Q: What is the target, and where does the binder sit?

A: It is a NIPSNAP protein from Cytophagales, possibly a single domain of it. An 89-residue minibinder covers a site made of strands, helices and loops. All structures and effects on binding here are computational calls, based on how a prediction model judges the interface, and none is measured.

Q: The target sequence is: MKKPILLLLACMILAFTAEAQKERFMVLEFVKVESDQLFDYIEFKDLMEKVYRQARNDNQIAGWDFWTLQSGADQSDFQYIMITHYDDPVKMMSGMDETKMIEYTKIAYPHLNEAQVVKLFENSLSMREMPMRLYMKEIVCTEDNFQMKPGSLASFDLMKAREGNFTAYEKAEEEVFKPIHEKRIEQGLMGHWSLLRTALPLGTEAKSTHLTMNVYKDYMQFFNAQAYEDMEQSDAQRRAVNEGLNSRDQKWVYLATLENVVR

The starting binder is: MDFDVEAFKRDLVEAARRARDLEEFKRLVRRLVRKFLPNYKVEIAYGEFEDDGNRSFFLVLQFLDEGRPYIVNLREVDGEVKITFQPHI

Backbone model:
């Protein structure tokens, strides 16, 4: 057998495997709400859960999460992270049709007429600012067998890969950091991990190029996981970790608690 | 990064041992940051956890220019405070 034919078969197998798996996309919206609007906004987000459940049932989205910032809330400009999940990049970039959002709201809350629904959404826009919105593609994750529930905790790790180093950074995440996270998962110290690449915004002025999510069952699991990092590493492992850390700036770590989830 | 990490860790343990609540812990930590990290731009997020009457603290220590945050865990076990201090990954 000639080497070119064997390489071609290997490429076809890898391409087929990648094509068979559904791609995952996310829009992360960082939400700022003034303190005197917090109660009204919390009521609005509970309404939104039912609306997004209708959207998920109608296959307009693949899921929806609402997260409350656990740490840094009094030091940052926002208090919430809202995530809309998609399996189609065109749907991600288009967003949800306003007519569909009104329809879903009327199904979820049949006592509201269209004018009341429009006013509800207009009022929600006046309650909040959105200082950051990230359109992202999931490029690698740990085994997909963890079910998040209200009370789950995550770190949202905002990453900026060194210019010209996207491939080296992504390789470090997949080959060096992912195995460490997999070991933590095996030991019951972590629930899930994923690496996302920013589709928008892009450019040298962009705040980030990637994001990692470290997801924990609860606060206790998160706290216990920190003690695991006292374990010995070989010299080779330490060097690989240090090279990975040097391939990017971790610009910010947001710790957040899951409030609402639609799957 | 270039500071006396072991001395900083020891003083963090003492701060966690002495603090009666999260607000006192924050004050003690801010003093330590001024002492050990005056040349760094640092942001700190704080937390506490209580289990079986034991109080534990943690920090997310953000070195803004270096892009290498640390999670610091200060866990009380049997009257002793143990620290972990490692880069967040």
């Amino acid at each position: 057998m000639k080497k070119p034919i064997l390489l071609l078969l290997a490429c076809m197998i890898l391409a087929f495997t990648a094509e068979a798996q559904k791609e995952r996309f996310m829009v992360l919206e960082f939400v700022k709400v003034e303190s005197d609007q917090l109660f009204d906004y919390i009521e609005f987000k509970d309404l939104m859960e039912k609306v997004y459940r209708q959207a998920r049932n109608d296959n307009q989205i693949a899921g929806w999460d609402f997260w409350t910032l656990q740490s840094g809330a009094d030091q940052s400009d926002f208090q919430y992270i809202m995530i809309t999940h998609y399996d189609d990049p065109v749907k991600m970039m288009s967003g949800m049709d306003e007519t569909k959002m009104i329809e879903y709201t009327k199904i979820a809350y049949p006592h509201l007429n269209e004018a009341q629904v429009v006013k509800l959404f207009e009022n929600s826009l006046s309650m909040r600012e959105m200082p950051m919105r990230l359109y992202m593609k999931e490029i690698v994750c740990t085994e997909d067998n963890f079910q998040m529930k209200p009370g789950s905790l995550a770190s949202f790790d905002l990453m900026k890969a060194r210019e010209g180093n996207f491939t080296a950074y992504e390789k470090a995440e997949e080959e060096v950091f992912k195995p460490i996270h997999e070991k933590r998962i095996e030991q019951g110290l972590m629930g899930h991990w994923s690496l996302l690449r920013t589709a928008l915004p892009l450019g040298t002025e962009a705040k980030s190029t990637h994001l990692t999510m470290n997801v924990y069952k609860d606060y206790m699991q998160f706290f216990n996981a920190q003690a695991y990092e006292d374990m010995e590493q070989s010299d080779a492992q330490r060097r690989a970790v240090n090279e990975g850390l040097n391939s990017r700036d971790q610009k910010w770590v947001y710790l957040a608690t899951l409030e609402n989830v639609v799957r | 990064m270039d500071f006396d990490v072991e001395a900083f860790k020891r003083d963090l343990v003492e701060a966690a041992r002495r603090a009666r609540d999260l607000e006192e812990f924050k004050r003690l930590v801010r003093r330590l940051v001024r002492k050990f990290l005056p040349n760094y731009k640092v942001e700190i997020a704080y937390g506490e956890f209580e289990d079986d009457g034991n109080r534990s603290f943690f920090l997310v220590l953000q070195f803004l220019d270096e892009g290498r945050p640390y999670i610091v865990n200060l866990r009380e076990v049997d009257g002793e405070v143990k620290i972990t201090f490692q880069p967040h990954i």

How do they meet?

A: Binder strand 3 hydrogen-bonds to the target backbone at Q250, the binder's sheet covers target Y219 and F223, and its tail reaches target F177, I180 and H181. Each mutant is compared with the template, the best design so far. Mutations always refer to the binder.

Q: What do I71->L and R75->I in strand 3 do, with I89->L in the tail?

A: The mutant underperforms badly in silico. In the template, I71 touches target Q226, R75 lies on F223 and hydrogen-bonds to N224, and I89 rests against F177, I180, H181 and R184. The mutant cannot be placed reliably, so its contacts cannot identify a culprit.

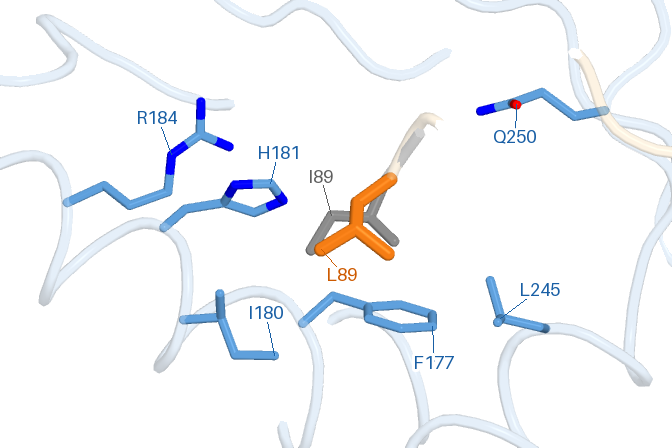
I89->L, with the old side chain gray, the new one orange, and target residues including F177, I180 and H181 blue. Each close-up shows one of several predicted models, with close polar atoms joined by dashes; the discussion ignores those that don't recur across predictions.

Q: And E43->Q in strand 1 with Q86->S in strand 4?

A: Computed binding is essentially unchanged, and the template stays. Q43 leans on target W252 as the glutamate does. S86 gives up the contact with target E229 and only grazes Q226, suggesting that contact matters little.

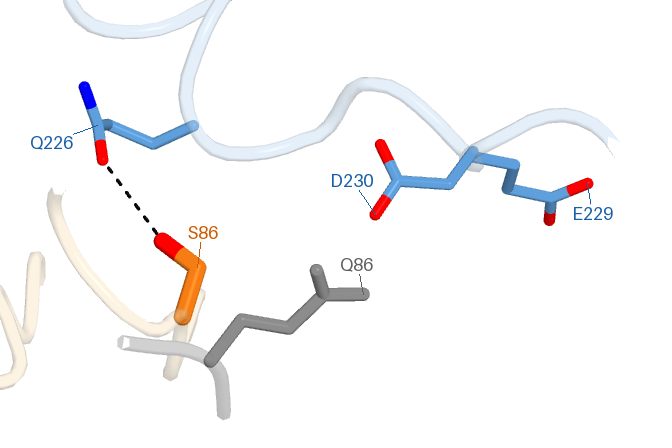
Q86->S beside target Q226, E229 and D230.

Q: What about P87->L and H88->K, where strand 4 runs into the tail?

A: This mutant comes out ahead in the prediction and becomes the template. H88 hydrogen-bonds to target S155 and D157; K88 forms a salt bridge with D157 and lies along Q250 and V253. L87 just brushes target L245, where proline has no lasting contact. Pairing opposite charges plausibly helps, though the two mutations share the credit.

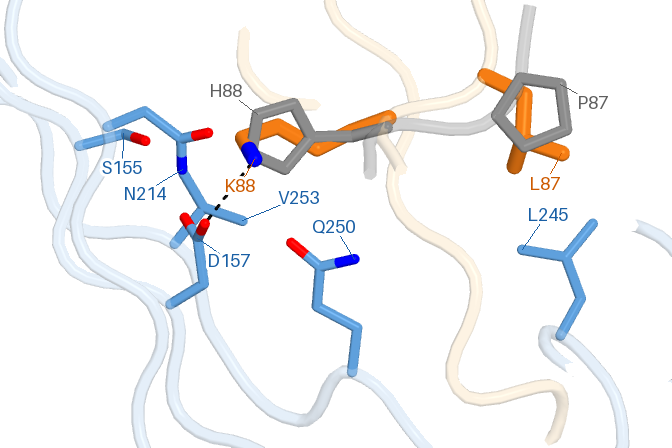
H88->K and P87->L near target S155, D157, L245, Q250 and V253.

Q: How do G67->D and R68->A in strand 3 fare?

A: Computed binding drops sharply. Template G67 makes a backbone hydrogen bond with target Q250, while R68 lies against L245 and hydrogen-bonds to N246. The mutant has no dependable pose. Aspartate may strain a backbone suited to glycine, and alanine cannot reach as arginine does.

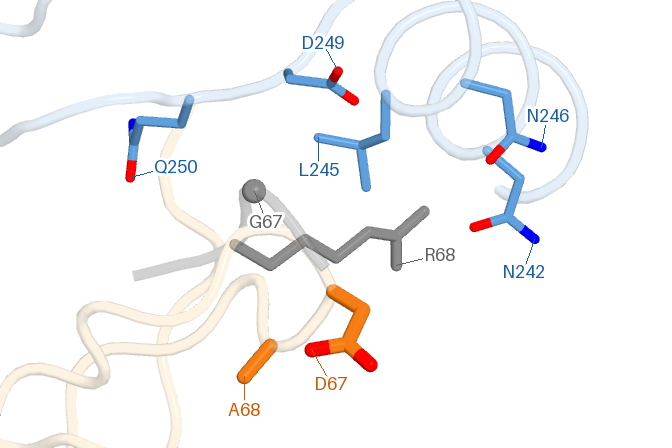
R68->A and G67->D near target L245, N246, D249 and Q250.

Q: What of F49->W in strand 1 with T84->V in strand 4?

A: It is a far poorer predicted binder. Template F49 sits against target Y219, and T84 against Q226 and A227. Tryptophan adds bulk and valine removes a hydroxyl, but with the binding mode uncertain, neither can be singled out.

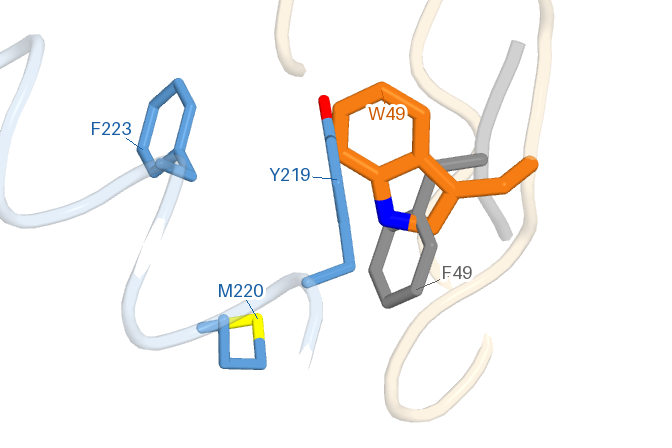
F49->W, laid onto the earlier design's pose, beside target Y219, M220 and F223.

Q: And G47->N in strand 1 with R68->Y in strand 3?

A: The mutant falls far behind in the prediction. G47 only skims target Q70, and tyrosine replaces the flexible arginine that reaches L245 and N246. Again no trustworthy pose emerges. R68 may matter, but both of its replacements accompany the loss of a glycine.

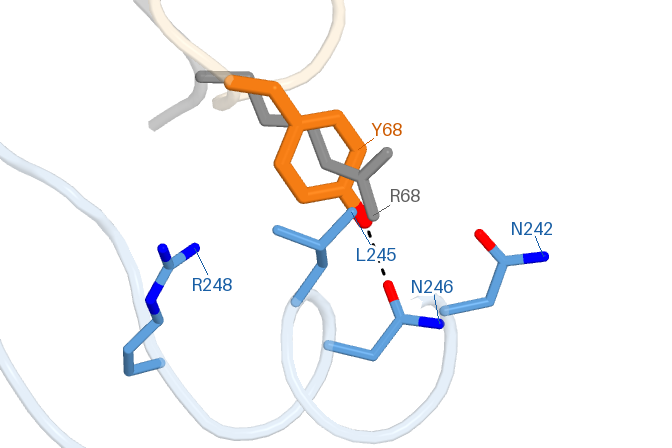
R68->Y near target N242, L245, N246 and R248.

Q: What happens with E43->Q and F49->Y in strand 1, plus P69->N in strand 3?

A: Computed binding goes up, and all three enter the template. Proline merely rests on target Q250 and V253; N69 keeps those contacts and hydrogen-bonds to both the backbone and side chain of Q250. Y49 stays against target Y219, Q43 leaves W252, and binder E66 gains a backbone hydrogen bond to target R162. Asparagine's bonds are a likely contributor, though not isolated.

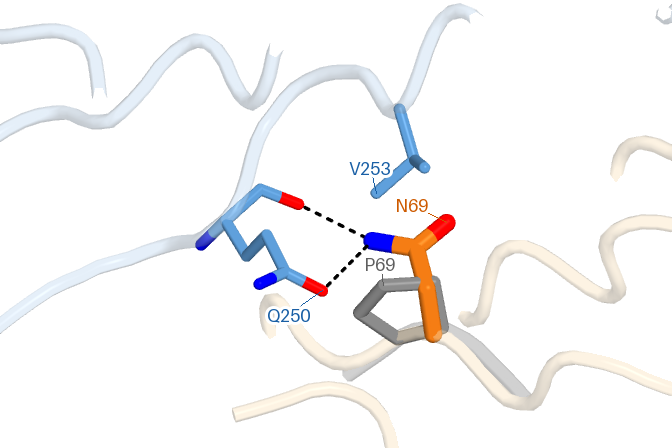
P69->N beside target Q250 and V253.

Q: How about I44->S, G47->S and Y49->W, all in strand 1?

A: This one underperforms in silico. S44 retains the backbone bond to target Q75, and S47 adds a hydrogen bond to Q70's backbone. W49 spreads beyond Y219 to target Q70, L153, F222 and L255, while binder F58 loses Q70. The added contacts do not explain the decline.

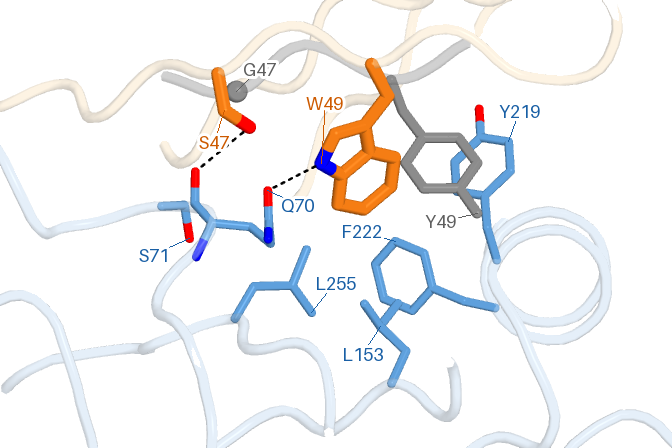
Y49->W and G47->S among target Q70, S71, L153, Y219, F222 and L255.

Q: What do K26->R in helix 2 and N69->L in strand 3 do?

A: Computed binding goes down steeply. K26 forms a salt bridge with target D74, which R26 hardly reaches. L69 still touches target Q250 and V253, but its hydrocarbon side chain cannot hydrogen-bond, and the backbone bonds of binder E66 and G67 disappear too. Losing these polar links probably costs the mutant.

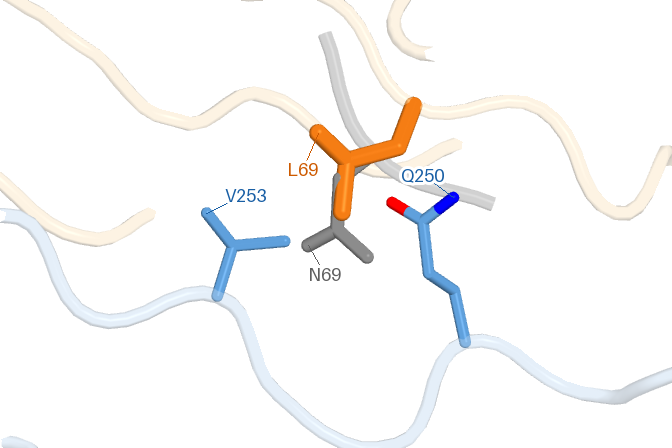
N69->L beside target Q250 and V253.

Q: And N73->H in strand 3 with I89->M in the tail?

A: They make a much poorer predicted binder. H73 keeps contact with target F223 but lacks asparagine's hydrogen bond to Y219, and binder S56 loses its bond there too. M89 holds target F177 and I180 but not H181, so the unbranched chain may fit less well than isoleucine.

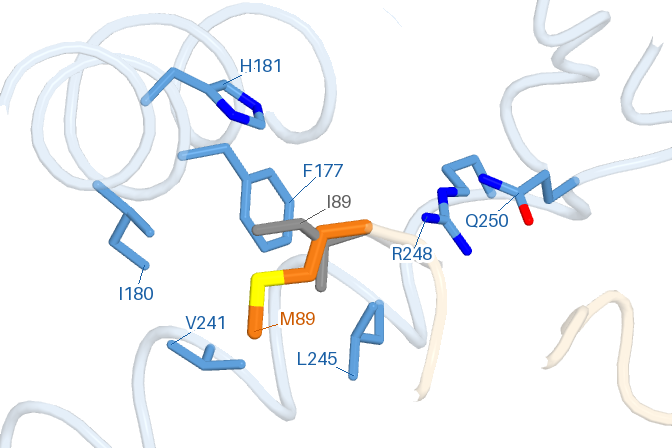
I89->M near target F177, I180, H181 and R248.

Q: What about G67->N and N73->R in strand 3, with K88->R in the tail?

A: The mutant comes out well behind in the prediction. N67 trades the backbone pairing with target Q250 for bonds to the L245 and R248 backbones. R73 reaches target F222 but drops the Y219 bond. R88 keeps S155 and D157 yet leaves Q250 and V253. Preserving the salt bridge appears insufficient when the grip around Q250 loosens.

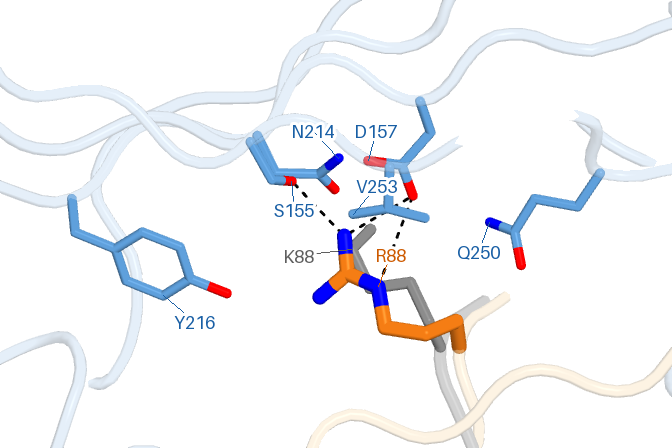
K88->R near target S155, D157, Q250 and V253.

Q: How does the binder take G47->T, R75->H and T84->A, in strands 1, 3 and 4?

A: It underperforms by a wide margin in silico. T47 meets target S71, which binder F58 loses. H75 retains target F223 but not arginine's contact with M220, and A84 keeps threonine's partners, F223, Q226 and A227. These modest shifts do not clearly account for so large a drop.

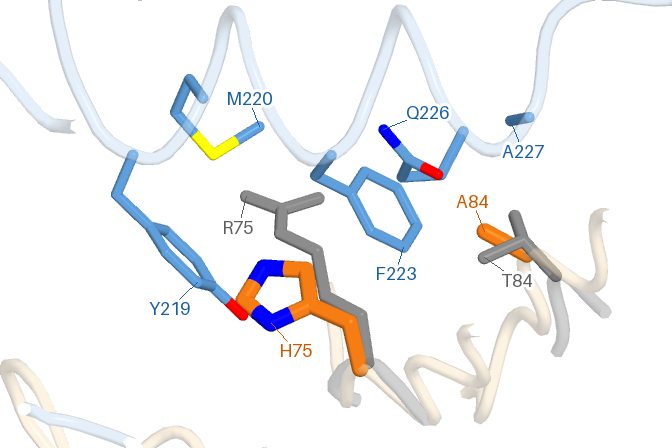
T84->A and R75->H near target M220, F223, Q226 and A227.

Q: And S56->I in strand 2 with I89->W in the tail?

A: Computed binding goes down. Without serine's hydroxyl, I56 loses the hydrogen bond to target Y219 and finds no stable partner. W89 has the same partners as isoleucine, F177, I180, H181 and R248, so its bulk brings no evident benefit.

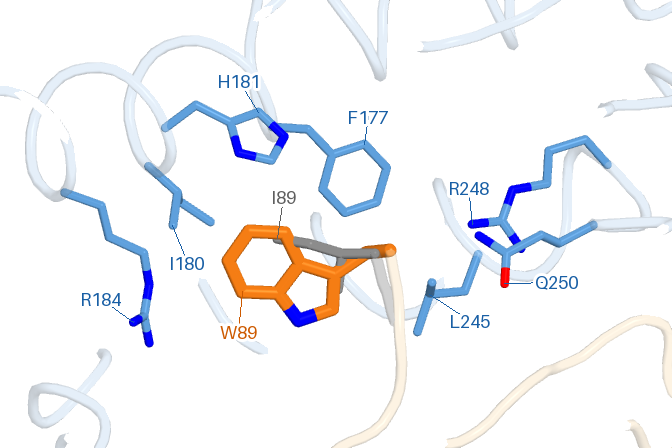
I89->W near target F177, I180, H181 and R248.

Q: What follows from D51->M in strand 1 and N69->H in strand 3?

A: The mutant lands far behind in the prediction. M51 settles against target M220, which aspartate scarcely meets. H69 keeps one kind of hydrogen bond to target Q250 but loses the one to its backbone, perhaps because a ring cannot match the amide's geometry. The salt bridge from binder K26 to target D74 also goes.

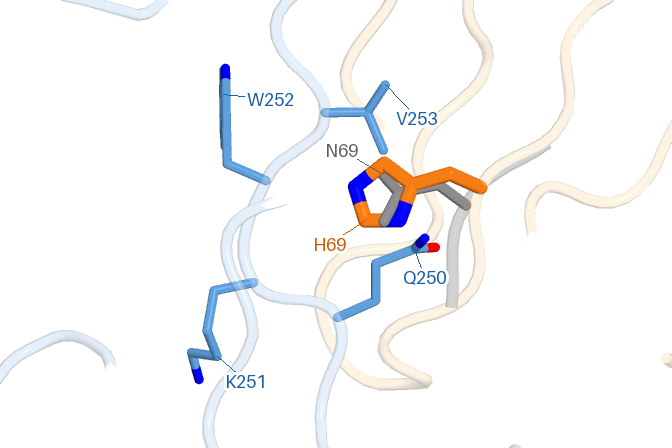
N69->H beside target Q250, K251, W252 and V253.

Q: What about V60->L in strand 2 with K88->S in the tail?

A: It is a poorer predicted binder. L60 makes firmer contact with target V253 than valine does. S88 hydrogen-bonds to target Q250, but is short and uncharged and gives up S155, D157 and V253, a loss that plausibly outweighs the gain.

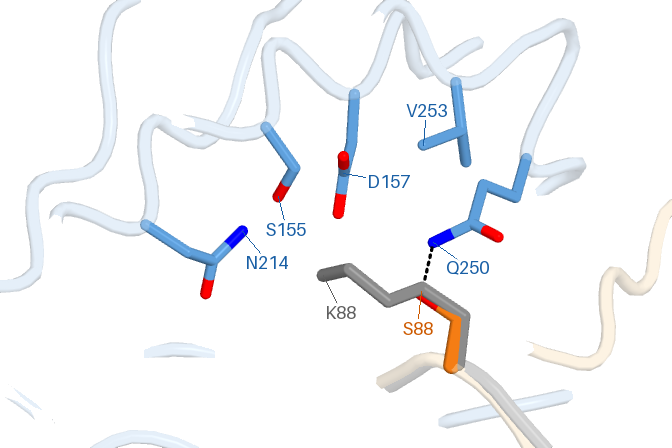
K88->S near target S155, D157, Q250 and V253.

Q: And L59->A with Q62->N, both in strand 2?

A: This pair outperforms the template in silico and is carried forward. Position 59 has no consistent target contact either way, and the shorter N62 keeps glutamine's hydrogen bond to the backbone of target K251. Binder A45 gains target Q75 and V60 gains V253, while S56 swaps its Y219 hydrogen bond for simple contact. The sheet may settle more closely, but the cause is unclear.

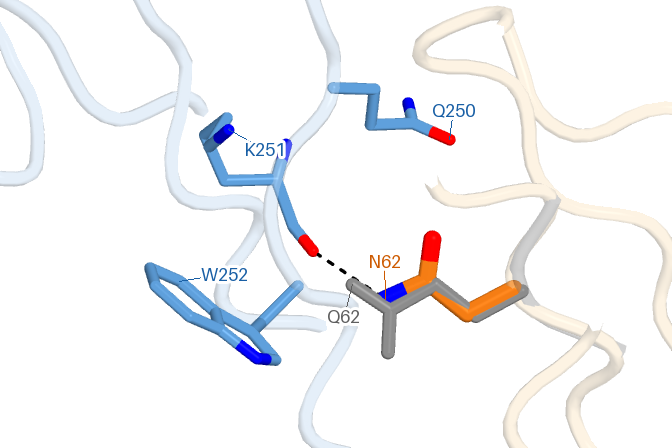
Q62->N beside target Q250, K251 and W252.

Q: How do A45->I, V60->I and G67->N fare, in strands 1, 2 and 3?

A: Computed binding falls a long way. I45 moves from target Q75 to S71 and W252, while I60 stays on V253. N67 bonds to target R248 and touches R162 and D249, but again loses the pairing with Q250. Binder E66 and R68 lose their bonds to R162 and N246, suggesting that this stretch is displaced.

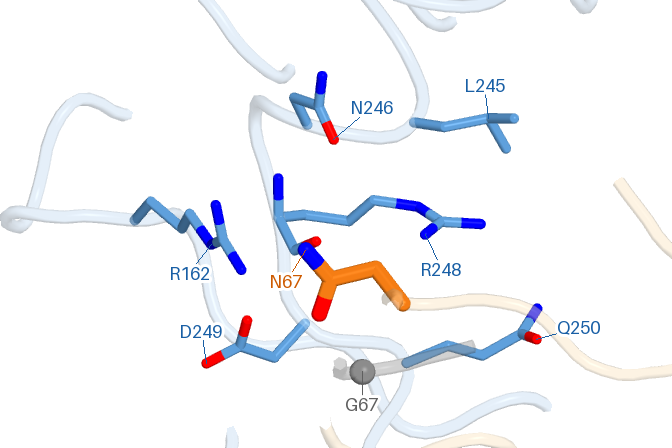
G67->N near target R162, N246, R248, D249 and Q250.

Q: Which design is best overall?

A: The one carrying E43->Q, F49->Y, L59->A, Q62->N, P69->N, P87->L and H88->K. It is a far better predicted binder than the start, with a confidently modelled interface: MDFDVEAFKRDLVEAARRARDLEEFKRLVRRLVRKFLPNYKVQIAYGEYEDDGNRSFFAVLNFLDEGRNYIVNLREVDGEVKITFQLKI

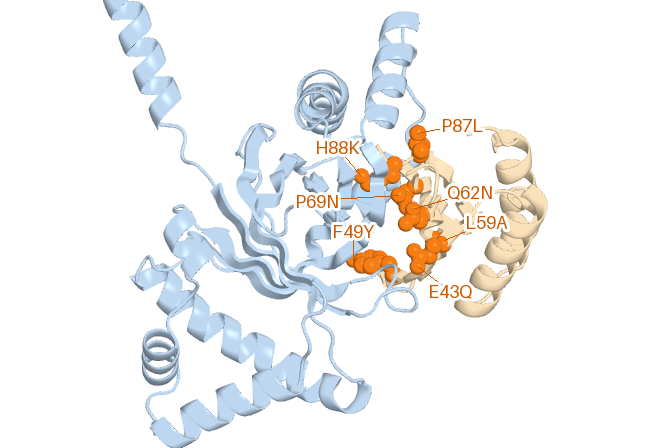
The final complex, with the target pale blue, the binder pale orange, and side chains that differ from the start as orange spheres.

Q: What does this target want from a binder?

A: The predictions favor hydrogen bonds along target Q250 and K251: glycine at binder position 67 for backbone pairing, and short amides at 69 and 62. They favor lysines at 88 and 26, opposite target D157 and D74, and arginine at 68, reaching L245 and N246.

They also favor keeping isoleucine at 89 against target F177, I180 and H181, and covering the aromatic patch of Y219 and F223 with binder Y49, F58, N73, R75 and T84.

Mutants that replace G47 or G67, put tryptophan at 49, or exchange N69, N73, K88 or I89 all come out behind in the prediction. Since mutations come in groups, these are cautions about likely causes. Extra bulk and extra contacts alone do not reliably raise computed binding.